Client: The target is a DUF2808 domain-containing protein: MEFQWDQNSGFRRLKWFQKENKNKFRNTIYFFFRPSDRNNELIKINLAIPKTFKSTLKKEKISLCKVRIGGFEDRTKCLKDIPADIEINTEESSLRSITFYPYSPIPSNKDSYAIVFKKIFNPKRSGLYQFHSYGQPKGKTVSSYLGSWTIRID

The starting minibinder is: QKLRKEIIQKLEKLLNKLMHQFFDKLDEKISNAKDDEEAQKIFQKLFPPFYKKYQAIKDLIEELQ

A model of the two together, with the target as the first chain:
Amino acid sequence: MEFQWDQNSGFRRLKWFQKENKNKFRNTIYFFFRPSDRNNELIKINLAIPKTFKSTLKKEKISLCKVRIGGFEDRTKCLKDIPADIEINTEESSLRSITFYPYSPIPSNKDSYAIVFKKIFNPKRSGLYQFHSYGQPKGKTVSSYLGSWTIRID
Amino acid sequence: QKLRKEIIQKLEKLLNKLMHQFFDKLDEKISNAKDDEEAQKIFQKLFPPFYKKYQAIKDLIEELQ
């Protein structure tokens, strides 16, 4: 079962954090995978990017990390970078997806992990942007839908 | 068997096509939503029929492997 709050819809809303929500401003975005967001070790993670998210993303601005999800008294931060091959896929000069191949499978444990866009420029259009995630479980050939992040840029 | 492999490949292509078409359609509608509540309503309306189809194809691929 991949669904967390509605047995039959299949929708999963994933947690995220961003440092700056203003359009065109420089921002850092954390896309979280909490322990409840995955049921298996993951050998591949794909991030689908909406066409309307017009931002220049370079490999050096993109990483995967073990993360501490911030709260009232502490800040979100990467605790450990997760080495991975990163594949950026474009269609007609548009960024469409990013695929992560971690050198070791992302474990099914109590740690949280994040995809991080570091110091990227927010798109010009204010509004909602929905990113979708798929992960390939160890031992399987087909990726499973993990969930979606709905991010607001003002 | 060769035939089984060909069927699996065709099903994987179908699954990818369905995902691509659905999320392009969904992202267009979500981009016009005024807030997170409206975006959730749109998603909740559109996602279940897609997910049912997606899950069926995924299950069939796993059964054939």
């Amino acid at each position: 079962m991949e669904f967390q709050w509605d047995q039959n819809s299949g929708f999963r809303r994933l947690k995220w954090f961003q440092k700056e929500n203003k359009n065109k401003f420089r921002n850092t975005i954390y896309f979280f995978f909490r322990p409840s967001d995955r049921n298996n070790e993951l050998i591949k993670i794909n991030l689908a990017i909406p066409k309307t998210f017009k931002s220049t993303l370079k490999k050096e601005k993109i990483s995967l990390c073990k993360v501490r999800i911030g709260g009232f008294e502490d800040r979100t931060k990467c605790l450990k970078d997760i080495p991975a091959d990163i594949e950026i896929n474009t269609e007609e000069s548009s960024l469409r997806s990013i695929t992560f191949y971690p050198y070791s499978p992302i474990p099914s444990n109590k740690d949280s992990y994040a995809i991080v866009f570091k110091k990227i420029f927010n798109p010009k259009r204010s509004g909602l942007y929905q990113f979708h995630s798929y992960g390939q479980p160890k031992g399987k050939t087909v990726s499973s839908y993990l969930g979606s992040w709905t991010i607001r840029i003002d | 068997q060769k035939l089984r492999k060909e069927i699996i490949q065709k099903l994987e292509k179908l699954l990818n096509k369905l995902m691509h078409q659905f999320f392009d359609k969904l992202d267009e509608k979500i981009s016009n939503a005024k807030d997170d509540e409206e975006a959730q309503k749109i998603f909740q309306k559109l996602f279940p029929p897609f997910y049912k189809k997606y899950q069926a194809i995924k299950d069939l691929i796993e059964e054939l492997q």

Consultant: Every structure and binding outcome here is a prediction from computed models of the complex, not a measurement.

Client: The first candidate is H20Y+K58H. Binder His20 grazes target Arg96, and binder Lys58 rests on target Ser144. How would these mutations change engagement?

Consultant: They leave predicted engagement about the same. Tyr20 hydrogen-bonds to target Asn46 and Ser97, while His58 moves to target Val142. The new bonds bring no net gain, so the starting design remains the current lead.

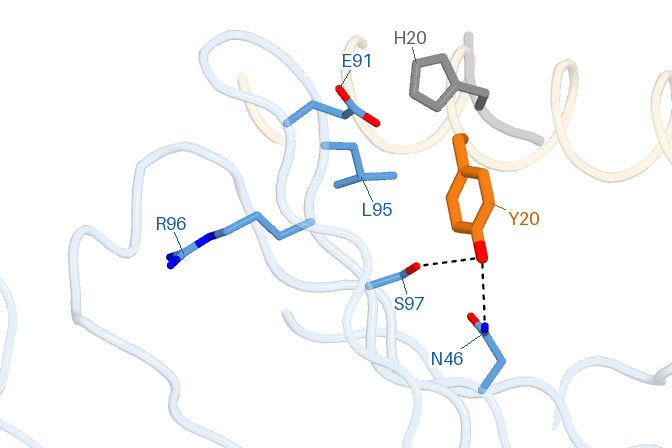
H20Y, with the old side chain gray, the new one orange, and target residues including Asn46, Arg96 and Ser97 blue. These views use one predicted model apiece and draw its polar contacts as dashes; the text follows the consensus of the predictions, so the two can differ.

Client: Binder Asp27 sits against target Pro50, and loop residue Ala33 brushes target Leu128. Is binding lost with D27M+A33G?

Consultant: Yes, predicted binding declines. The binder cannot be placed reliably, so there are no contacts to explain why.

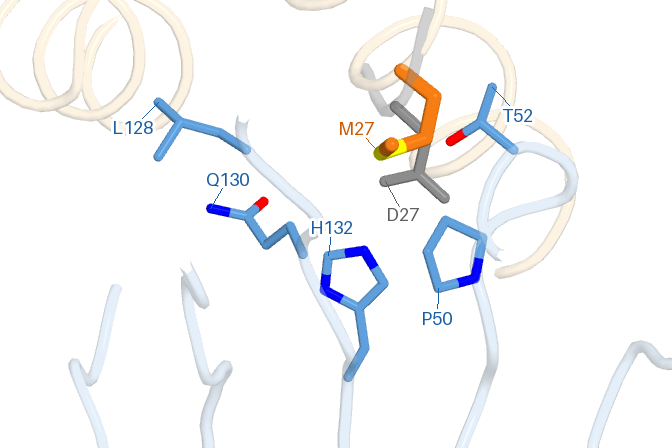
D27M laid onto the earlier design's pose, near target Pro50, Gln130 and His132.

Client: Binder Phe23 lies on target His132 and Tyr134, and binder Ile30 on target Gln130. Would F23Y+I30Y be worth keeping?

Consultant: No, modelled binding declines, and the pose is uncertain. One or both sites may lack room for tyrosine, but that is conjecture.

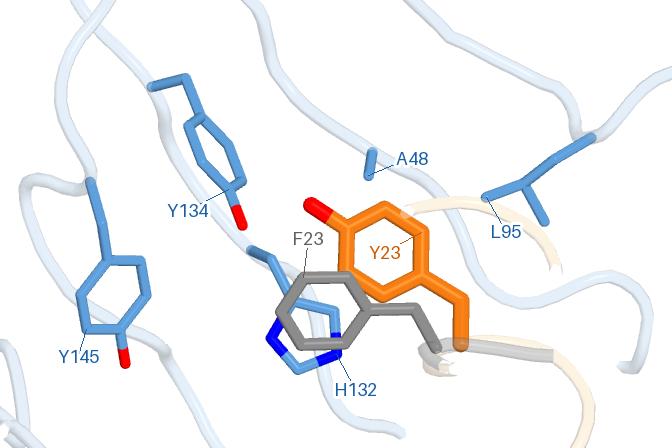
F23Y beside target Ala48, His132, Tyr134 and Tyr145.

Client: D27Y+F47I changes Asp27, next to target Pro50, and Phe47, which covers target Gly10, Phe11 and Tyr145. What's the effect?

Consultant: Negative, as predicted, with no dependable pose. Losing the ring at 47 could cost packing, though either mutation may be responsible.

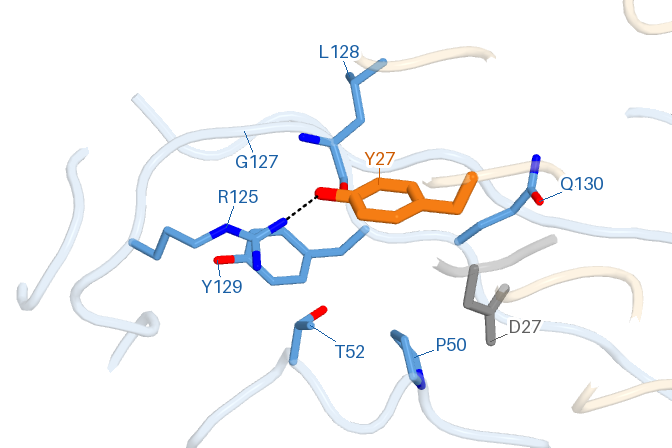
D27Y near target Pro50, Arg125 and Gln130.

Client: Summarise the consequence of D27R+I30V, at the binder residues touching target Pro50 and Gln130.

Consultant: Reduced predicted binding, again without a trustworthy placement. Every candidate replacing Asp27 fares worse, hinting that a small acidic residue suits this spot, but each carries a second mutation.

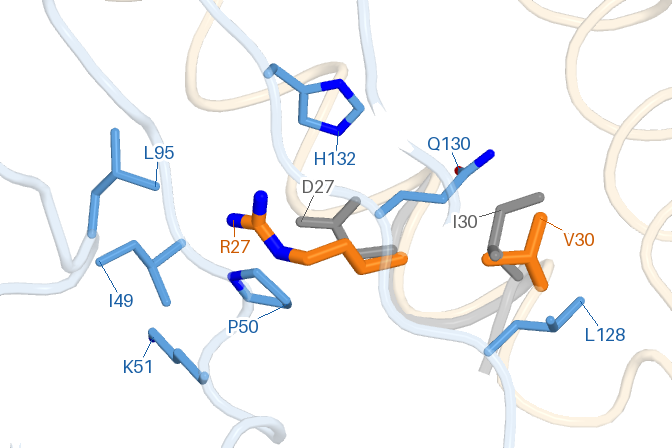
D27R+I30V with target Pro50, Lys51 and Gln130.

Client: Gln44, in the binder's second helix, leans on target Trp5. Tell me what Q44N does to affinity.

Consultant: It raises predicted affinity greatly and becomes the current lead. Asn44 hydrogen-bonds to the backbone of target Phe11, and binder Leu15, Asp36 and Gln40 gain contacts with target Val142, Thr150 and Phe11, respectively. The amide, one carbon shorter, probably lets the helices settle more closely.

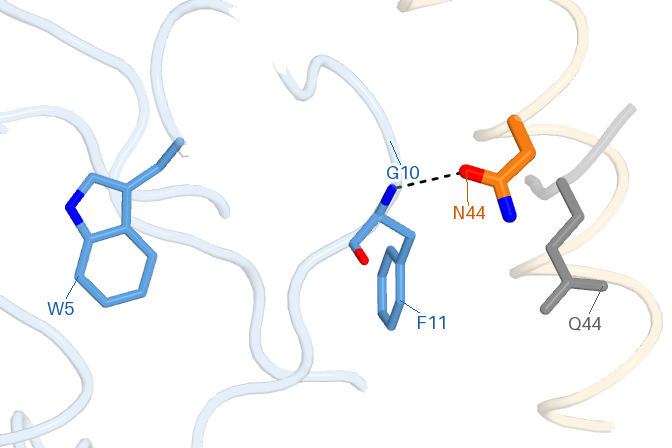
Q44N beside target Trp5, Gly10 and Phe11.

Client: Binder Asn44 has that backbone bond, and Pro48 touches target Ser9. How would N44H+P48I change engagement?

Consultant: It sharply weakens modelled engagement. His44 only skims target Gln7 and Gly10, Ile48 finds no stable partner, and the binder shifts, losing the packing of its Leu15 and Asp36. The larger side chains may prevent a close approach to this target loop.

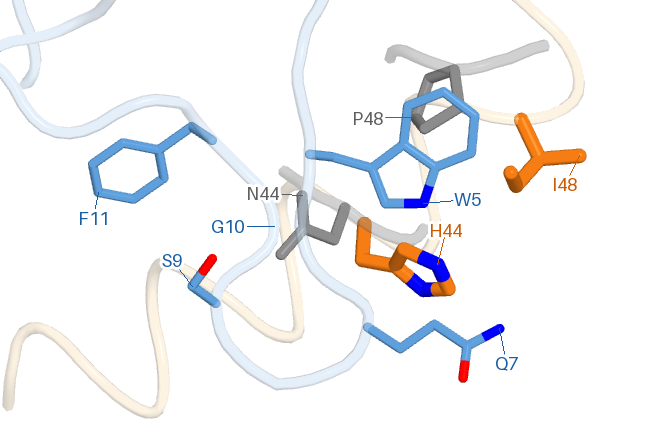
N44H+P48I near target Gln7, Ser9, Gly10 and Phe11.

Client: Binder Glu28 forms a salt bridge with target Lys51, and Pro48 meets target Ser9. Is binding lost with E28F+P48N?

Consultant: Yes, computed binding declines. Neither replacement holds a contact. Binder Asp24 takes over the salt bridge, but binder Asp27 and Tyr51 lose hydrogen bonds, suggesting a wider loosening.

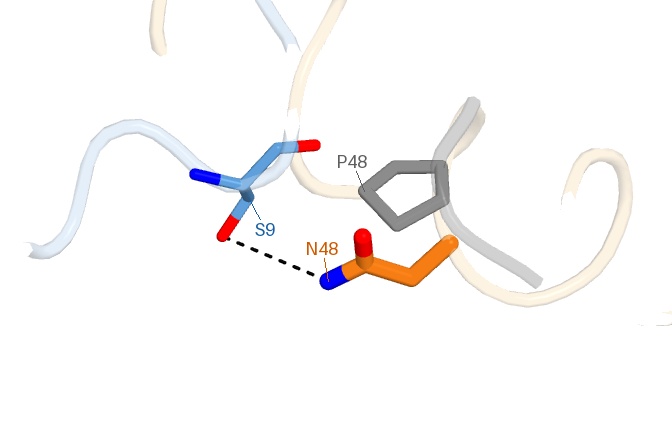
P48N beside target Ser9.

Client: Binder Phe43 nestles among target Phe11, His132 and Tyr145. Binder Tyr54 touches target Val142 and bonds to the backbone of target Ser143. Is F43L+Y54R worth adopting?

Consultant: No, expected binding falls. Leu43 reaches only target Phe11, while Arg54 keeps the backbone bond and meets target Tyr134. The pose shifts, plausibly because leucine cannot span the aromatic patch.

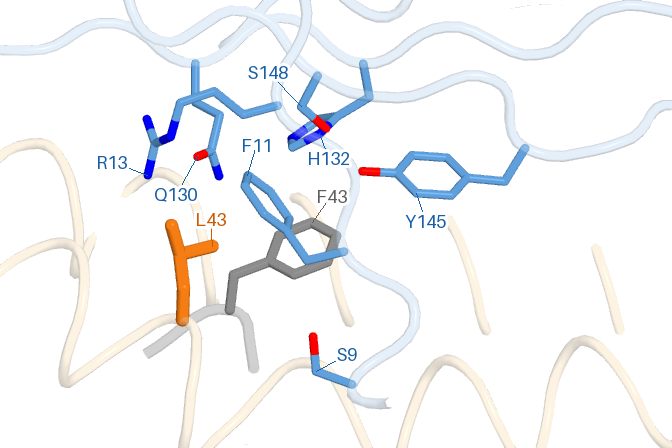
F43L among target Phe11, His132 and Tyr145.

Client: Binder Tyr51 contacts target Asp6, Ser9 and Tyr145, bonding to the last one's backbone. The binder's terminal Gln65 bonds to target Thr141. What's the effect of Y51W+Q65F?

Consultant: Negative, in the prediction. Trp51 keeps the packing and adds target Ser144, but both hydrogen bonds disappear, and Phe65 hardly reaches target Thr141. Extra ring surface seems a poor substitute for those bonds.

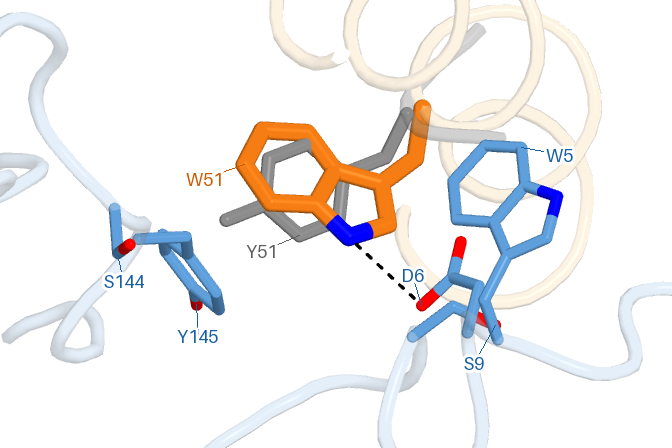
Y51W with target Asp6, Ser9, Ser144 and Tyr145.

Client: Binder Ile30 rests on target Gln130, and Glu62 grazes target Lys140. Summarise I30H+E62W.

Consultant: Greatly reduced predicted binding. His30 bonds to target Gln130 and touches target Phe11, while Trp62 merely brushes target Thr141. The binder moves, losing contacts with target Pro50, Tyr134 and Val142, which may outweigh the new bonds.

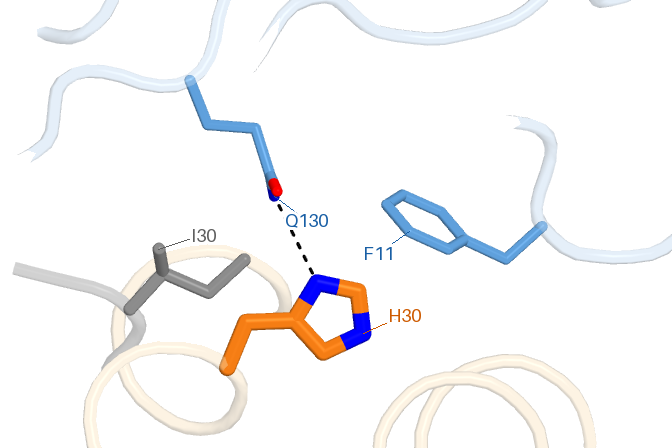
I30H near target Phe11 and Gln130.

Client: Binder Gln55 hydrogen-bonds to the backbone of target Asp6. What does Q55K do to affinity?

Consultant: It lowers predicted affinity. Lys55 has no lasting contact, and binder Tyr51 lets go of target Tyr145. As a lone mutation, this suggests the neutral amide helps anchor that stretch of the second helix.

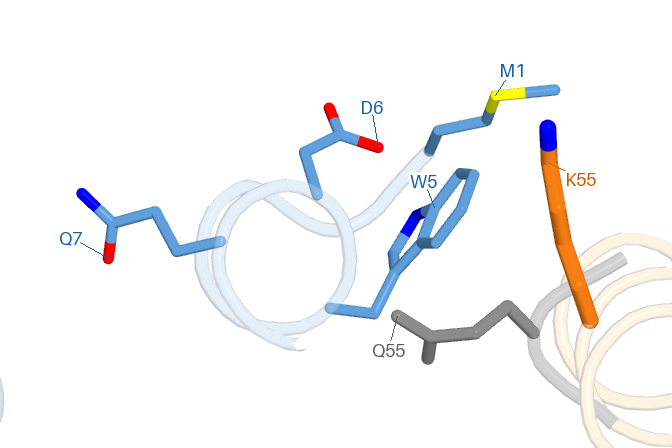
Q55K near target Trp5, Asp6 and Gln7.

Client: Binder Phe23 fits against target His132, Tyr134 and Tyr145, and binder Ile30 against target Gln130. How would F23N+I30K change engagement?

Consultant: It weakens computed engagement severely. Asn23 retains only target His132, and Lys30 bonds to the backbone of target Leu128. A small polar side chain probably leaves the aromatic patch poorly covered, though the lysine may also hurt.

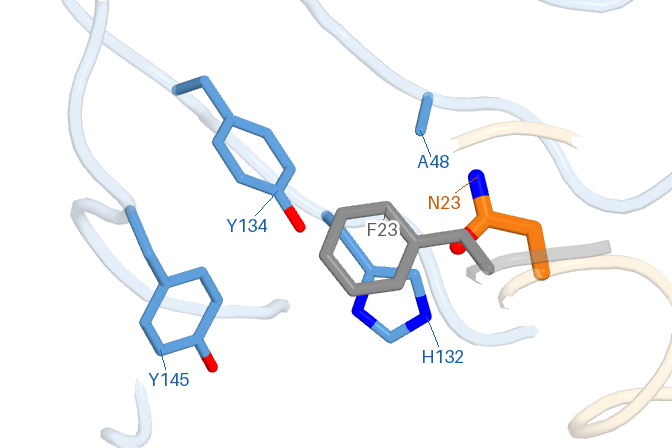
F23N facing target Ala48, His132, Tyr134 and Tyr145.

Client: Binder Met19 lies on target Tyr134, and binder His20 bonds to target Ser97 and Tyr134. Is binding lost with M19F+H20Q?

Consultant: No, predicted binding improves, making this the current lead. Phe19 contacts both target Tyr134 and Tyr145, and Gln20 packs against target Arg96 and bonds to its backbone. A ring likely suits the tyrosines, but the two contributions cannot be separated.

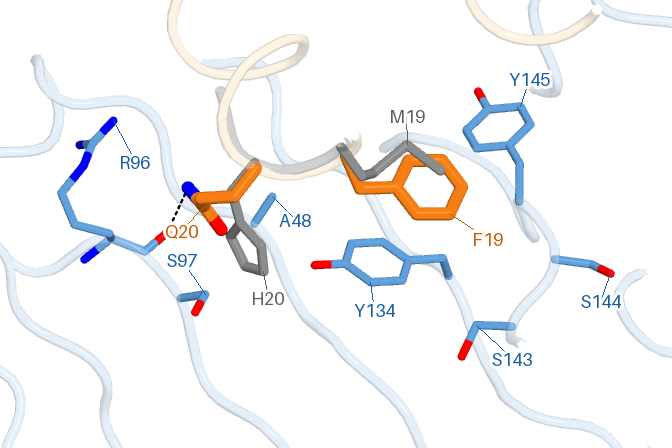
M19F+H20Q with target Arg96, Ser97, Tyr134 and Tyr145.

Client: Binder Leu15 touches target Val142. Binder Asp24 pairs with target Arg96 but sits near the like charge of target Glu91. Would L15R+D24N be worth keeping?

Consultant: No, modelled binding drops steeply. Arg15 still meets target Val142 and bonds to the backbone of target Ser143, while Asn24 loses the salt bridge. Binder Tyr51 also leaves target Tyr145. Placing a charge against valine, losing the ion pair, or both may be responsible.

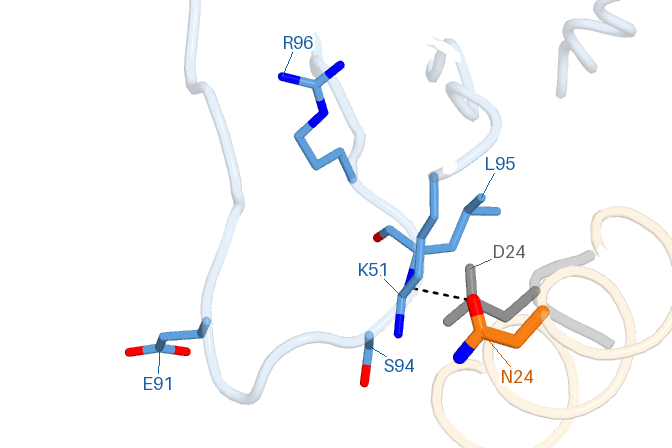
D24N near target Lys51, Glu91, Leu95 and Arg96.

Client: Binder Glu12 lies against target Thr141 and Val142. Binder Asp36 forms a salt bridge with target Arg13 and a hydrogen bond with target Thr150. What's the effect of E12A+D36E?

Consultant: Positive, by prediction, so this becomes the current lead. Ala12 scarcely reaches the target, and Glu36 keeps the salt bridge and touches target Thr150 without the hydrogen bond. The contacts don't explain the gain; removing a charge beside target Val142 might help.

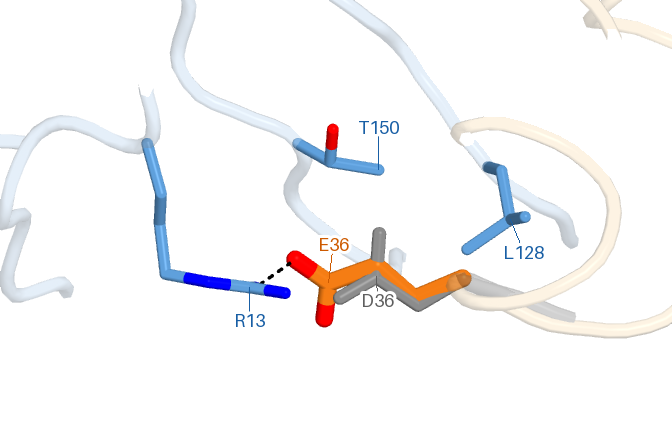
D36E beside target Arg13, Leu128 and Thr150.

Client: Binder Leu15 rests on target Val142, while Ala39 just reaches target Leu128 and Gln130. Summarise L15I+A39M.

Consultant: Enhanced predicted binding, and it is now the current lead. Ile15 stays on target Val142, and Met39 extends across target Leu128, Gln130 and Thr150. Methionine plausibly fills space that alanine leaves over these strands, although it isn't tested alone and some contacts with target Tyr145 go.

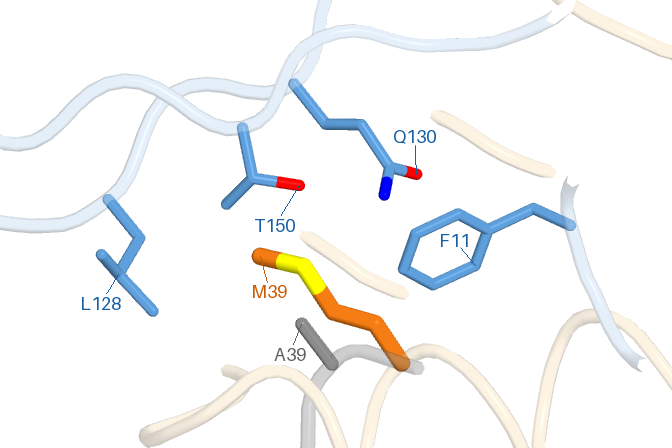
A39M with target Phe11, Leu128, Gln130 and Thr150.

Client: Binder Phe19 now covers target Tyr134, Ser143, Ser144 and Tyr145, and binder Asp24 has no consistent partner. Tell me what F19W+D24Q does to affinity.

Consultant: It leaves predicted affinity essentially unchanged, so the current lead stays. Trp19 packs similarly and bonds to the backbone of target Ser143, as Gln24 does to that of target Ser93. These bonds may only repay the cost of displacing water.

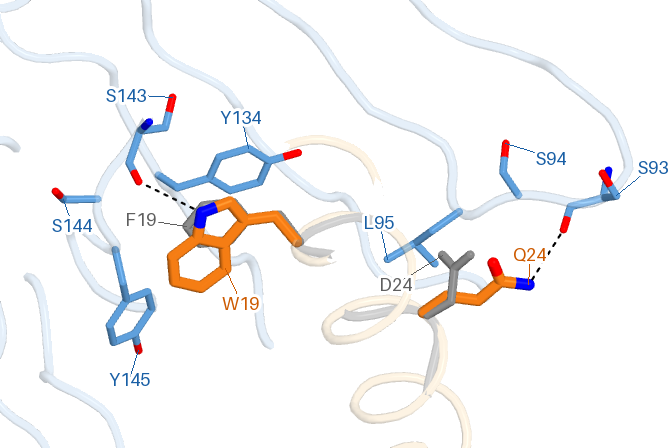
F19W+D24Q near target Ser93, Tyr134, Ser143 and Tyr145.

Client: Binder Tyr54 bonds to the backbone of target Ser143, and Gln65 to target Thr141. How would Y54F+Q65N change engagement?

Consultant: It weakens expected engagement. Phe54 touches target Val142 but lacks the bonding hydroxyl, and the shorter Asn65 only grazes target Thr141. Either lost hydrogen bond could account for the decline.

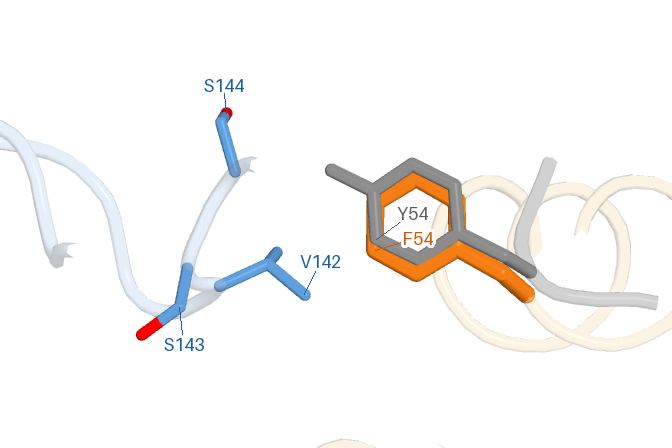
Y54F beside target Val142, Ser143 and Ser144.

Client: Which design is best overall?

Consultant: The one carrying E12A+L15I+M19F+H20Q+D36E+A39M+Q44N. It has a confidently modelled interface and is predicted to bind far better than the start: QKLRKEIIQKLAKLINKLFQQFFDKLDEKISNAKDEEEMQKIFNKLFPPFYKKYQAIKDLIEELQ

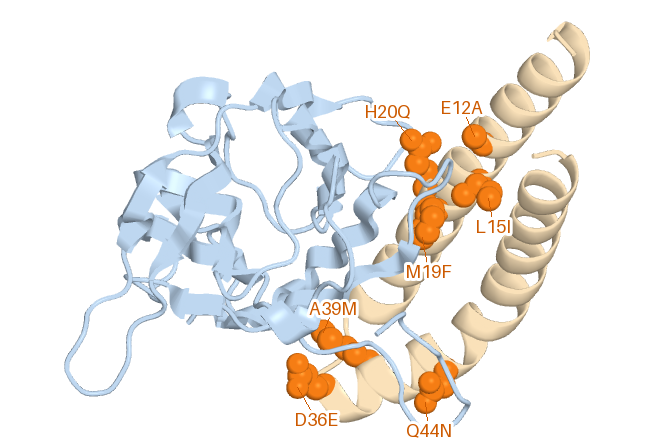
The final complex, with the target pale blue, the binder pale orange, and side chains that differ from the start as orange spheres.

Client: What does this target want from a binder?

Consultant: The predictions favor an aromatic center. Binder Phe19 and Phe23 cover the patch formed by target His132, Tyr134 and Tyr145, while binder Phe43 and Phe47 meet the loop bearing target Phe3, Trp5 and Phe11. Around these, they favor nonpolar side chains: Ile15 on target Val142, Ile30 on target Gln130, and a long Met39 over target Leu128 and Thr150.

The clearest polar preferences are a short amide at binder position 44, which ends up bonding to target Trp5 and the nearby backbone, and glutamine over lysine at 55. Paired mutations give less direct support for binder Gln20, Asp27, a compact Pro48, an acid at 36 facing target Arg13, and hydrogen bonds from binder Tyr54 and Gln65.

The predictions argue against shrinking the central rings, adding bulk at binder positions 44 and 48, or putting charged or polar residues at 15 and 30, though this evidence also comes from paired mutations. They give little reason to chase extra hydrogen bonds at the expense of existing packing.